Substitutions in an antibody against a Streptomyces phosphopantetheine-binding protein

The antibody covers a surface near the N-terminus of its target, a phosphopantetheine-binding protein from Streptomyces. This surface runs along a helix and into the following loop, and it is rich in glutamate and aspartate, with a few arginines and hydrophobic side chains among them. Nothing here has been tested at the bench: the structures and all changes in binding are a model's predictions.

Target sequence: MERTRRIREMLEEQFLIEFDGELTGRSDLFKAGVIDSFGYVQLLSSIEQEFSIHLKDEDFLKNILTSLESIDAFVATKIAERDDR

Starting heavy and light variable domains: VH: EVQLQESGPSLVKPSQTLSLTCSVTGDLIYRRKWSWIRKFPGNKLEYMGYISYDGSTNYHPSLKSRISITRDTSKNQHYLQLSSVTTEDTATYYCANIRQGYWGEGTLVTVSA VL: DIVLTQSPATLSVTPGDSVSLSCRASQSVDQYFHWYQQKSHESPRLLIKYADELLSGIPSRFSGSGSGTDFTLSINSVETEDFGMYFCQQLGSAPRTFGGGTKLEIK

The two are predicted to dock like this:
Amino acid sequence: MERTRRIREMLEEQFLIEFDGELTGRSDLFKAGVIDSFGYVQLLSSIEQEFSIHLKDEDFLKNILTSLESIDAFVATKIAERDDR
Amino acid sequence: EVQLQESGPSLVKPSQTLSLTCSVTGDLIYRRKWSWIRKFPGNKLEYMGYISYDGSTNYHPSLKSRISITRDTSKNQHYLQLSSVTTEDTATYYCANIRQGYWGEGTLVTVSA
Amino acid sequence: DIVLTQSPATLSVTPGDSVSLSCRASQSVDQYFHWYQQKSHESPRLLIKYADELLSGIPSRFSGSGSGTDFTLSINSVETEDFGMYFCQQLGSAPRTFGGGTKLEIK
């Protein structure tokens, strides 16, 4: 919840979208035309700052984080890794 | 502080086009999704449609042939046009940014011969 | 079109009472569901988005619950400023639709 809500709000604010029954948390945001590669890099940078996590260059390039649900799962993993240190 | 205000004629004759303006003041957030909603006598609300950041629109299917939502970013304004009105279009008309919870005060438009 | 049925149509209470307002959708809208308040002579105000997310600045005595077809708005210890109309809205299927409203009035 709170993490998911924060990420959804970031997506809605940054890309000027509103999630609904047609643009869902499972929707592919690239195919929907909401986000491009430049926007993706900006989003990941915003996530680093918001959640105080560090993303490597390979995280920007090789992960297929195309939806709210996949981004949320990824962020959860990175937070857990940070907190285990 | 963001404020929205509807303006336009309060009386429109049948078969004419209803034209309303939504003026946005305060912070410069007019590039968000902007909606028009109307409230009929008897407290029934209808979501009429919206205009998105990129200028694309989405309209209620029952209104699609008669509705146009446009904007002028230099004036920080959004516009509603509803053509071929009948007495059934009598309602209070609101402009809104629903996601952030901002609504205008609403303007009553009566369609009468 | 998804029909939203709000009940009761009118709810008469005394300040301090706790109340629940119901909204039922004719088919699932998942969590794509909002609650609005409209006081007399005012425009509608968004209270709850996505079924249970309280908007910033809305008092914590308001809460939302439900998913799919059955949704509830709860007000813990109603205050005099809470009287007015309450509307539910779905955005799970186009066109977006509103419920008919519940009037919360002083007993």

Residues are numbered sequentially along each chain, not by an antibody scheme. Antibody residues are marked heavy or light, and each mutant is compared with the template, the best design so far.

At the start, heavy R32 and heavy R99 form salt bridges with target E13 on the helix, where light K49 pairs with target E9 and light E53 with target R8. Along the loop, heavy Y53 meets target L16, and light R96 pairs with target E18 and D20. Light Y32, light Y50 and light L91 line the target stretch from F19 to G25.

Heavy R32L with light Y32M/Y50L is predicted to destabilize the complex severely. In the template, light Y32 in CDR-L1 lies against target F19, D20, G21 and T24 and hydrogen-bonds to the backbone of G25. Light Y50 in CDR-L2 rests on target R8 and F19, with hydrogen bonds to E12 and the F19 backbone. Methionine and leucine offer neither ring nor hydroxyl, and heavy L32 cannot form a salt bridge. The mutant cannot be placed reliably on the target, so these losses are inferred from chemistry.

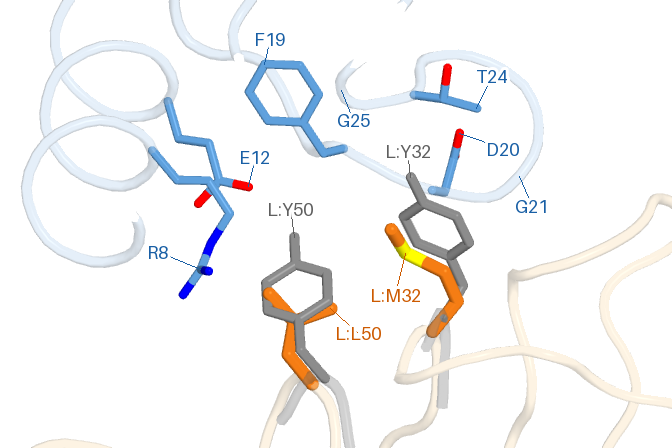
Light Y32M/Y50L near target R8, E12, F19 and G25, with old side chains gray, new ones orange and target residues blue. Throughout, dashed lines are the polar contacts of just the one model drawn; the text follows the consensus of the predictions, so the two can differ.

Light G92K, in CDR-L3, scores about level with the template and is not kept. Lysine only grazes target G21, as glycine does, and finds no acidic partner. Elsewhere, light K49 gains a salt bridge to target E12 while heavy R32 loses its own to target E13, among other shifts that apparently even out.

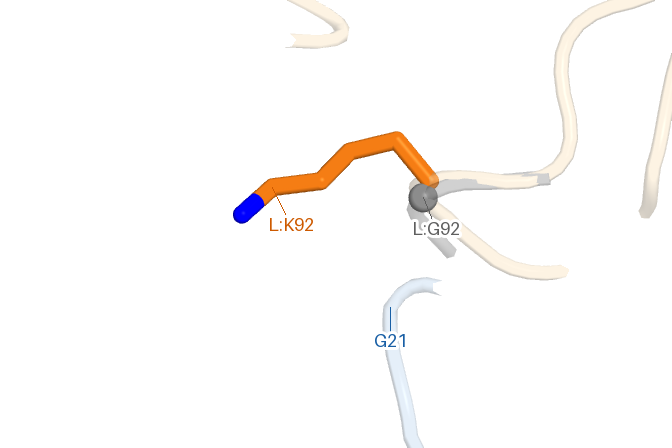
Light G92K beside target G21.

Heavy R32G, in CDR-H1, is predicted to boost binding and becomes the template. The salt bridge to target E13 disappears, and glycine merely brushes target L16. Its neighbors rearrange: heavy R31 settles against target L16, heavy I98 against target E18, and heavy Y53 leaves L16 to hydrogen-bond with the backbone of target G33. Light Y32 loses its hydrogen bond in this model. Removing the long side chain may let the heavy loops seat better, which would outweigh a salt bridge to a glutamate that heavy R99 already serves.

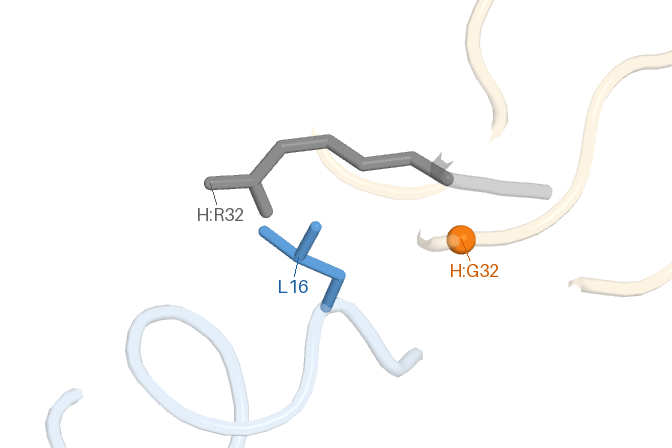
Heavy R32G near target L16, with the old binder laid onto the new pose.

Heavy K33R/Y53H/Q100K with light D30E is predicted to stabilize the complex, and all four substitutions are carried forward. Heavy R33 lies along target E18 and forms a salt bridge with it, where lysine hardly made contact. Heavy H53 in CDR-H2 gives up the bond to target G33, instead touching target L16 and hydrogen-bonding to its backbone. Heavy K100 in CDR-H3 pairs with target E13, and light E30, one carbon longer than aspartate, reaches target R26; neither predecessor had a lasting contact. A few contacts elsewhere fade, including that of heavy I98. Better charge pairing is a plausible cause of the gain, but no single substitution can be credited.

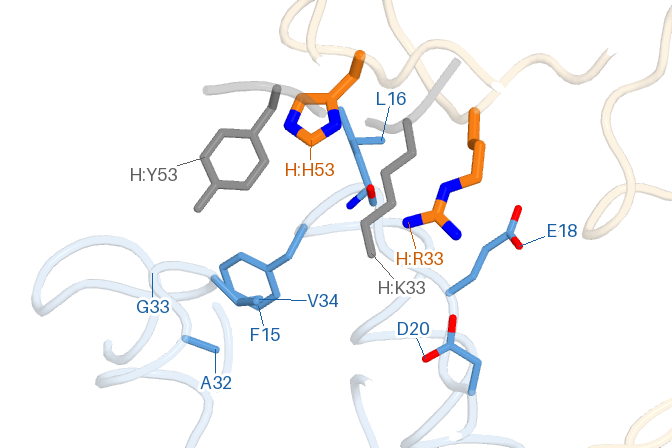
Heavy K33R/Y53H near target L16, E18, D20 and G33.

Heavy R99K with light Y50R/E53A scores far below the template and yields no trustworthy model of the complex. Heavy R99 had lain across target E12 and E18 while pairing with E13, and lysine keeps the charge but lacks the flat guanidinium group. The light substitutions remove a ring and an acid from beside target R8 and put a positive charge there, which is probably unfavorable.

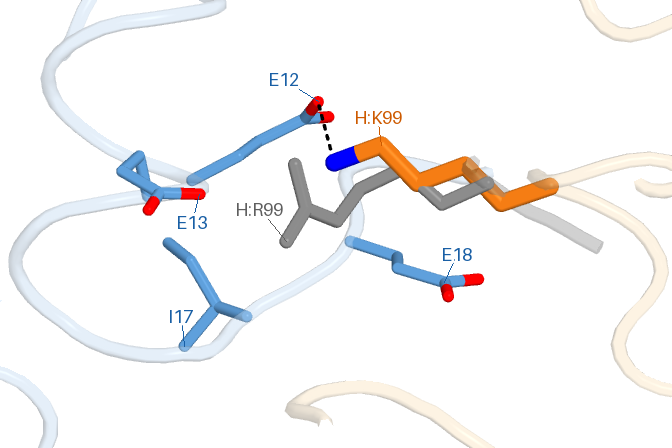
Heavy R99K near target E12, E13 and E18.

Heavy Y30N with light L54R/A94S leaves predicted binding essentially unchanged, and the template stands. All three sit at the margins. Heavy position 30 loses a faint contact with target L16, light position 54 stays clear of the target, and light S94 only skims target E22, as alanine does.

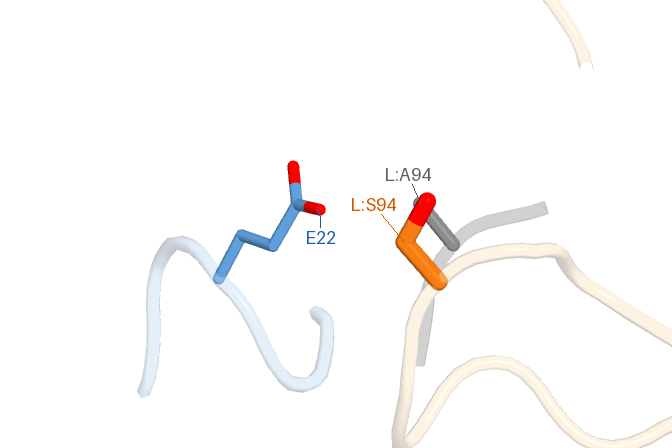
Light A94S beside target E22.

Heavy R31Y/G32D with light Y32F/Y50H is predicted to diminish binding. Light F32 keeps the ring contacts but has no hydroxyl for the bond to the target G25 backbone, which the current template makes. Light H50 retains only target R8, losing F19 and both hydrogen bonds. Heavy Y31 has little hold on target L16, heavy D32 finds no partner, and heavy K100 parts from target E13. The lost hydrogen bonds are likely contributors, though the heavy substitutions may share the blame.

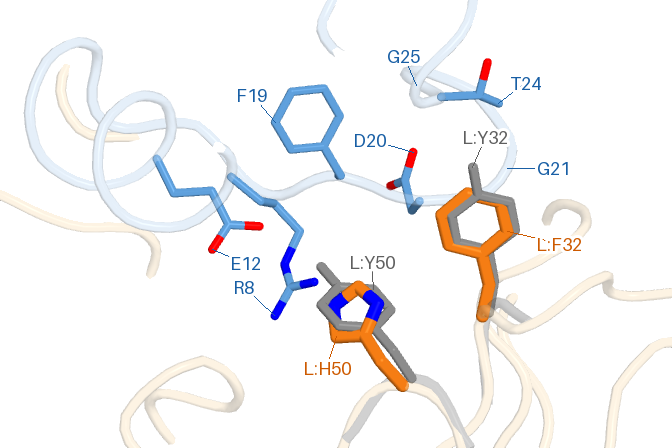
Light Y32F/Y50H near target R8, E12, F19 and G25.

With light Y32W alone, the mutant scores below the template. Tryptophan covers the same target residues, F19, D20, G21 and T24, but the hydrogen bond to the G25 backbone is gone. This isolates a preference for tyrosine over a larger aromatic, perhaps because tyrosine both fits the loop and presents a hydroxyl at its tip.

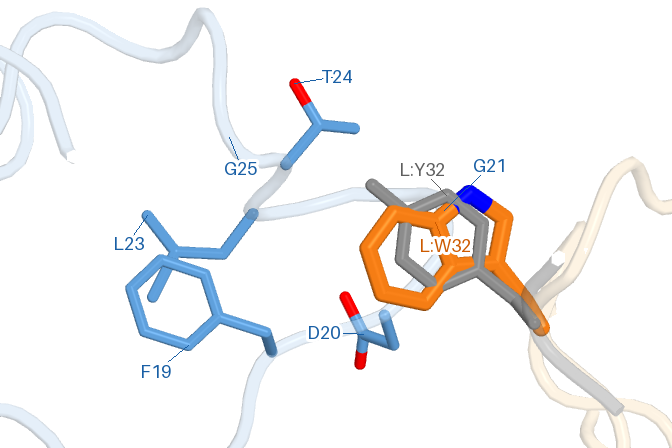
Light Y32W against target F19, D20, G21, T24 and G25.

Heavy Y30N by itself makes no appreciable difference to predicted binding and is set aside. Both side chains are at the very edge of target L16, so this CDR-H1 position seems to contribute little.

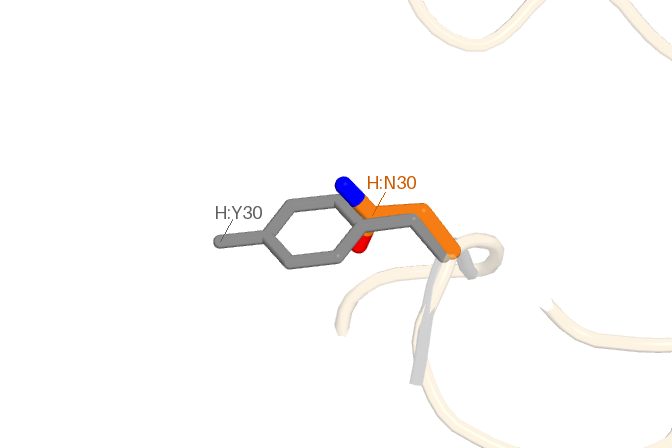
Heavy Y30N, with no target residue close enough to be drawn.

Heavy R31A with light E30Y/Y50H/L91I is predicted to diminish binding sharply. Heavy A31 still touches target L16, and light I91 preserves leucine's contact with target D20 and its backbone hydrogen bond to G21. However, light Y30 cannot replace the salt bridge to target R26, light H50 again keeps only target R8, and heavy K100 again lets go of target E13. These polar losses, spread across the interface, probably add up.

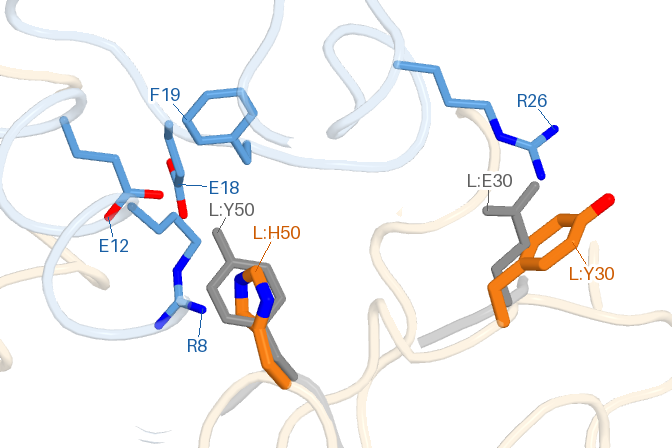
Light E30Y/Y50H near target R8, E12, F19 and R26.

A large predicted destabilization follows heavy R99E with light Y50I/E53Y/R96M, and no dependable binding arrangement emerges. Heavy E99 would put a negative charge among target E12, E13 and E18. Light M96 cannot pair with target E18 and D20, nor light Y53 with target R8, and light I50 has no side-chain hydrogen-bonding group. Any of these could be costly.

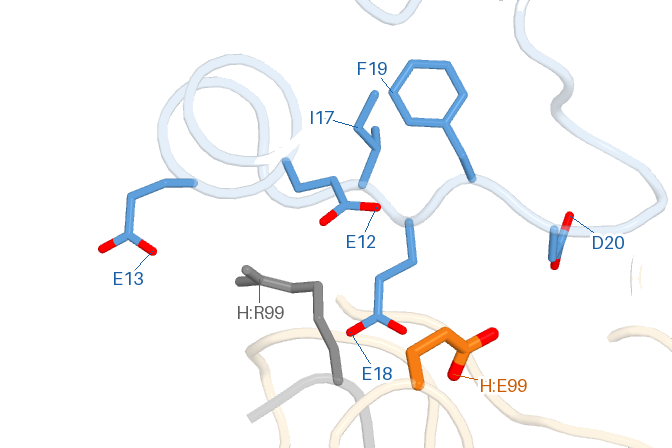
Heavy R99E near target E12, E13, E18 and D20.

Light Y32N/L91Q/G92S/A94F also scores far below the template, with its position on the target unresolved. All four residues face the target loop between F19 and G25. Asparagine and glutamine replace a broad ring and a hydrophobic side chain with polar amides, while serine and phenylalanine add bulk near target G21 and E22. The close fit to the loop is presumably spoiled.

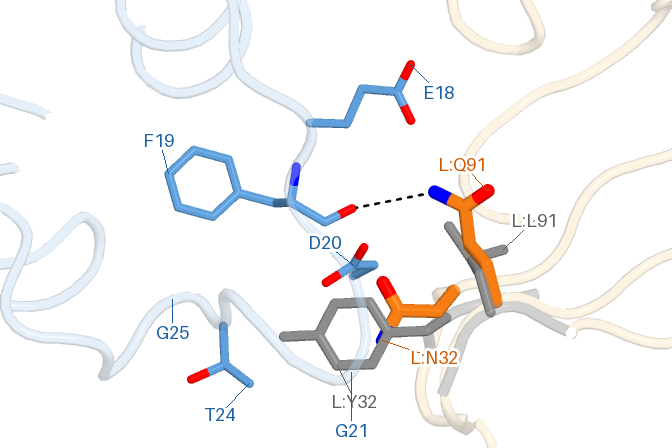
Light Y32N/L91Q near target F19, D20, G21 and G25.

Heavy G32L with light E53G/L91N is predicted to destabilize the complex. Light G53 loses the salt bridge to target R8 and most of the contact with R5, and nearby light K49 separates from target E9. Heavy L32 adds bulk without a lasting contact. Light N91 keeps the contacts of leucine, whose backbone hydrogen bond needs no particular side chain. The weakened hold on the helix is the most visible explanation.

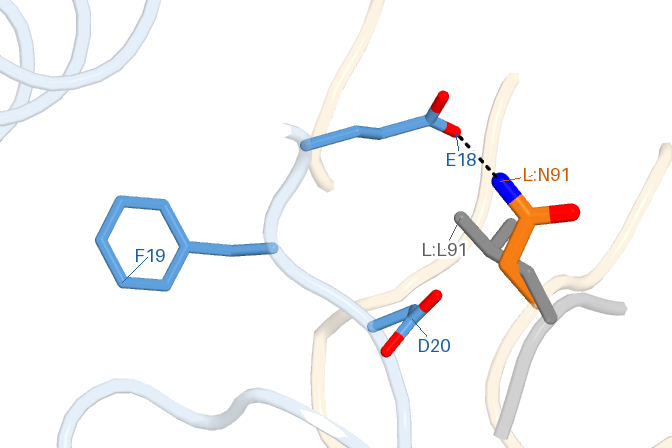
Light L91N near target E18, F19 and D20.

Heavy R31S/R33Y with light Y32V/G92T is predicted to destabilize the complex greatly, leaving no credible model from which to read contacts. Heavy Y33 lacks the charge that paired with target E18, and heavy S31 offers less surface to target L16. Light V32 is probably too short to span the loop as tyrosine does, and light T92 adds a branched side chain near target G21.

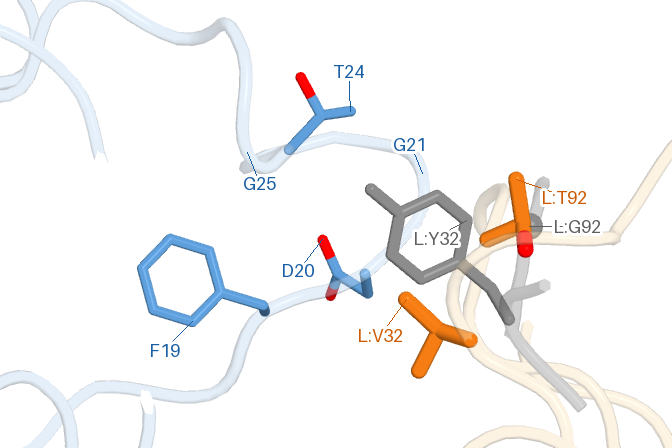
Light Y32V/G92T near target F19, G21, T24 and G25, with the mutant laid onto the template's pose.

Heavy I29V/S52D with light A94S scores above the template and replaces it. Light S94 now hydrogen-bonds to target E22. Heavy V29 stays off the target, and heavy D52 just reaches target L16. Heavy R99 gains a salt bridge to target E12, while light K49 loses its own to target E9. Since A94S earlier appeared in a neutral mutant without this hydrogen bond, its value may depend on the accompanying substitutions, which could act indirectly on loop shape.

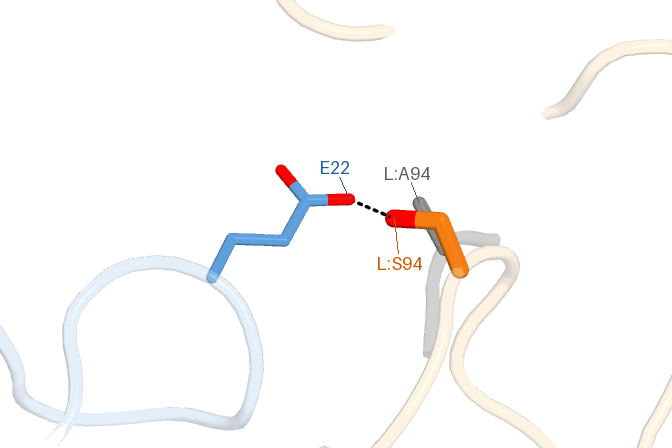
Light A94S beside target E22.

Heavy H53V with light L91H/S94K is predicted to diminish binding, so the template is retained. Light K94 forms a salt bridge with target E22, and light H91 adds a hydrogen bond to the target F19 backbone. Against that, heavy V53 touches target L16 without bonding to its backbone, and heavy R99 loses its salt bridge to target E12. The contacts do not clearly explain the outcome, and new polar interactions evidently do not guarantee a gain.

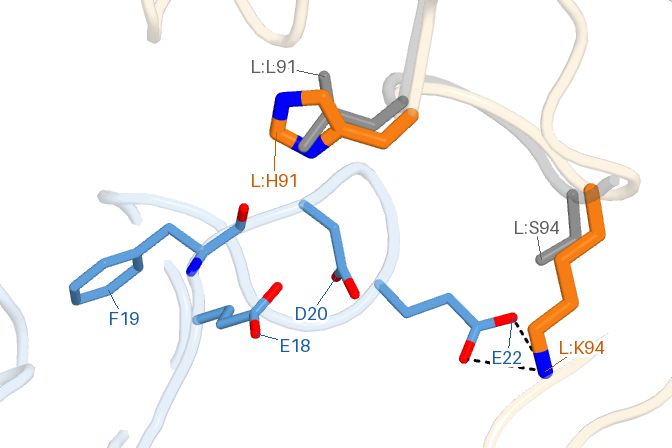
Light L91H/S94K near target F19, D20 and E22.

The best design overall carries heavy I29V/R32G/K33R/S52D/Y53H/Q100K and light D30E/A94S. It scores far above the starting antibody, and its interface is modelled with confidence.

Final heavy and light variable domains: VH: EVQLQESGPSLVKPSQTLSLTCSVTGDLVYRGRWSWIRKFPGNKLEYMGYIDHDGSTNYHPSLKSRISITRDTSKNQHYLQLSSVTTEDTATYYCANIRKGYWGEGTLVTVSA VL: DIVLTQSPATLSVTPGDSVSLSCRASQSVEQYFHWYQQKSHESPRLLIKYADELLSGIPSRFSGSGSGTDFTLSINSVETEDFGMYFCQQLGSSPRTFGGGTKLEIK

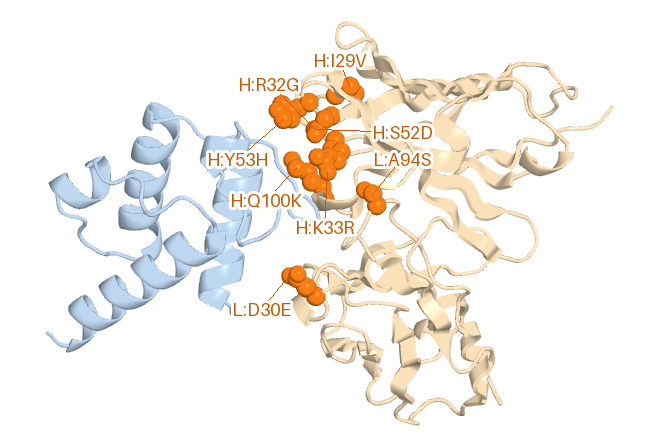
The final complex, with the target pale blue, the antibody pale orange and side chains that differ from the start as orange spheres.

For this target, the predictions favor charges matched to each part of the surface. Heavy R99 and K100 face the acidic target E12 and E13, while heavy R33 and light R96 face target E18 and D20. At the basic edges, light E53 pairs with target R8 and light E30 with target R26.

Between these, the predictions favor tyrosines at light 32 and 50, whose rings flank target F19 and whose hydroxyls can bond to the target. Every mutant replacing either scores lower, although only light 32 is changed in isolation. Leucine remains the choice at light 91, with serine at light 94 near target E22. Around target L16, the favored arrangement is heavy R31 for contact, heavy H53 for a backbone hydrogen bond, and glycine at heavy 32.

The predictions argue against replacing those tyrosines, even with other aromatics, against removing or reversing the paired charges, and against restoring bulk at heavy 32. Peripheral substitutions such as heavy Y30N and light G92K are expected to offer little.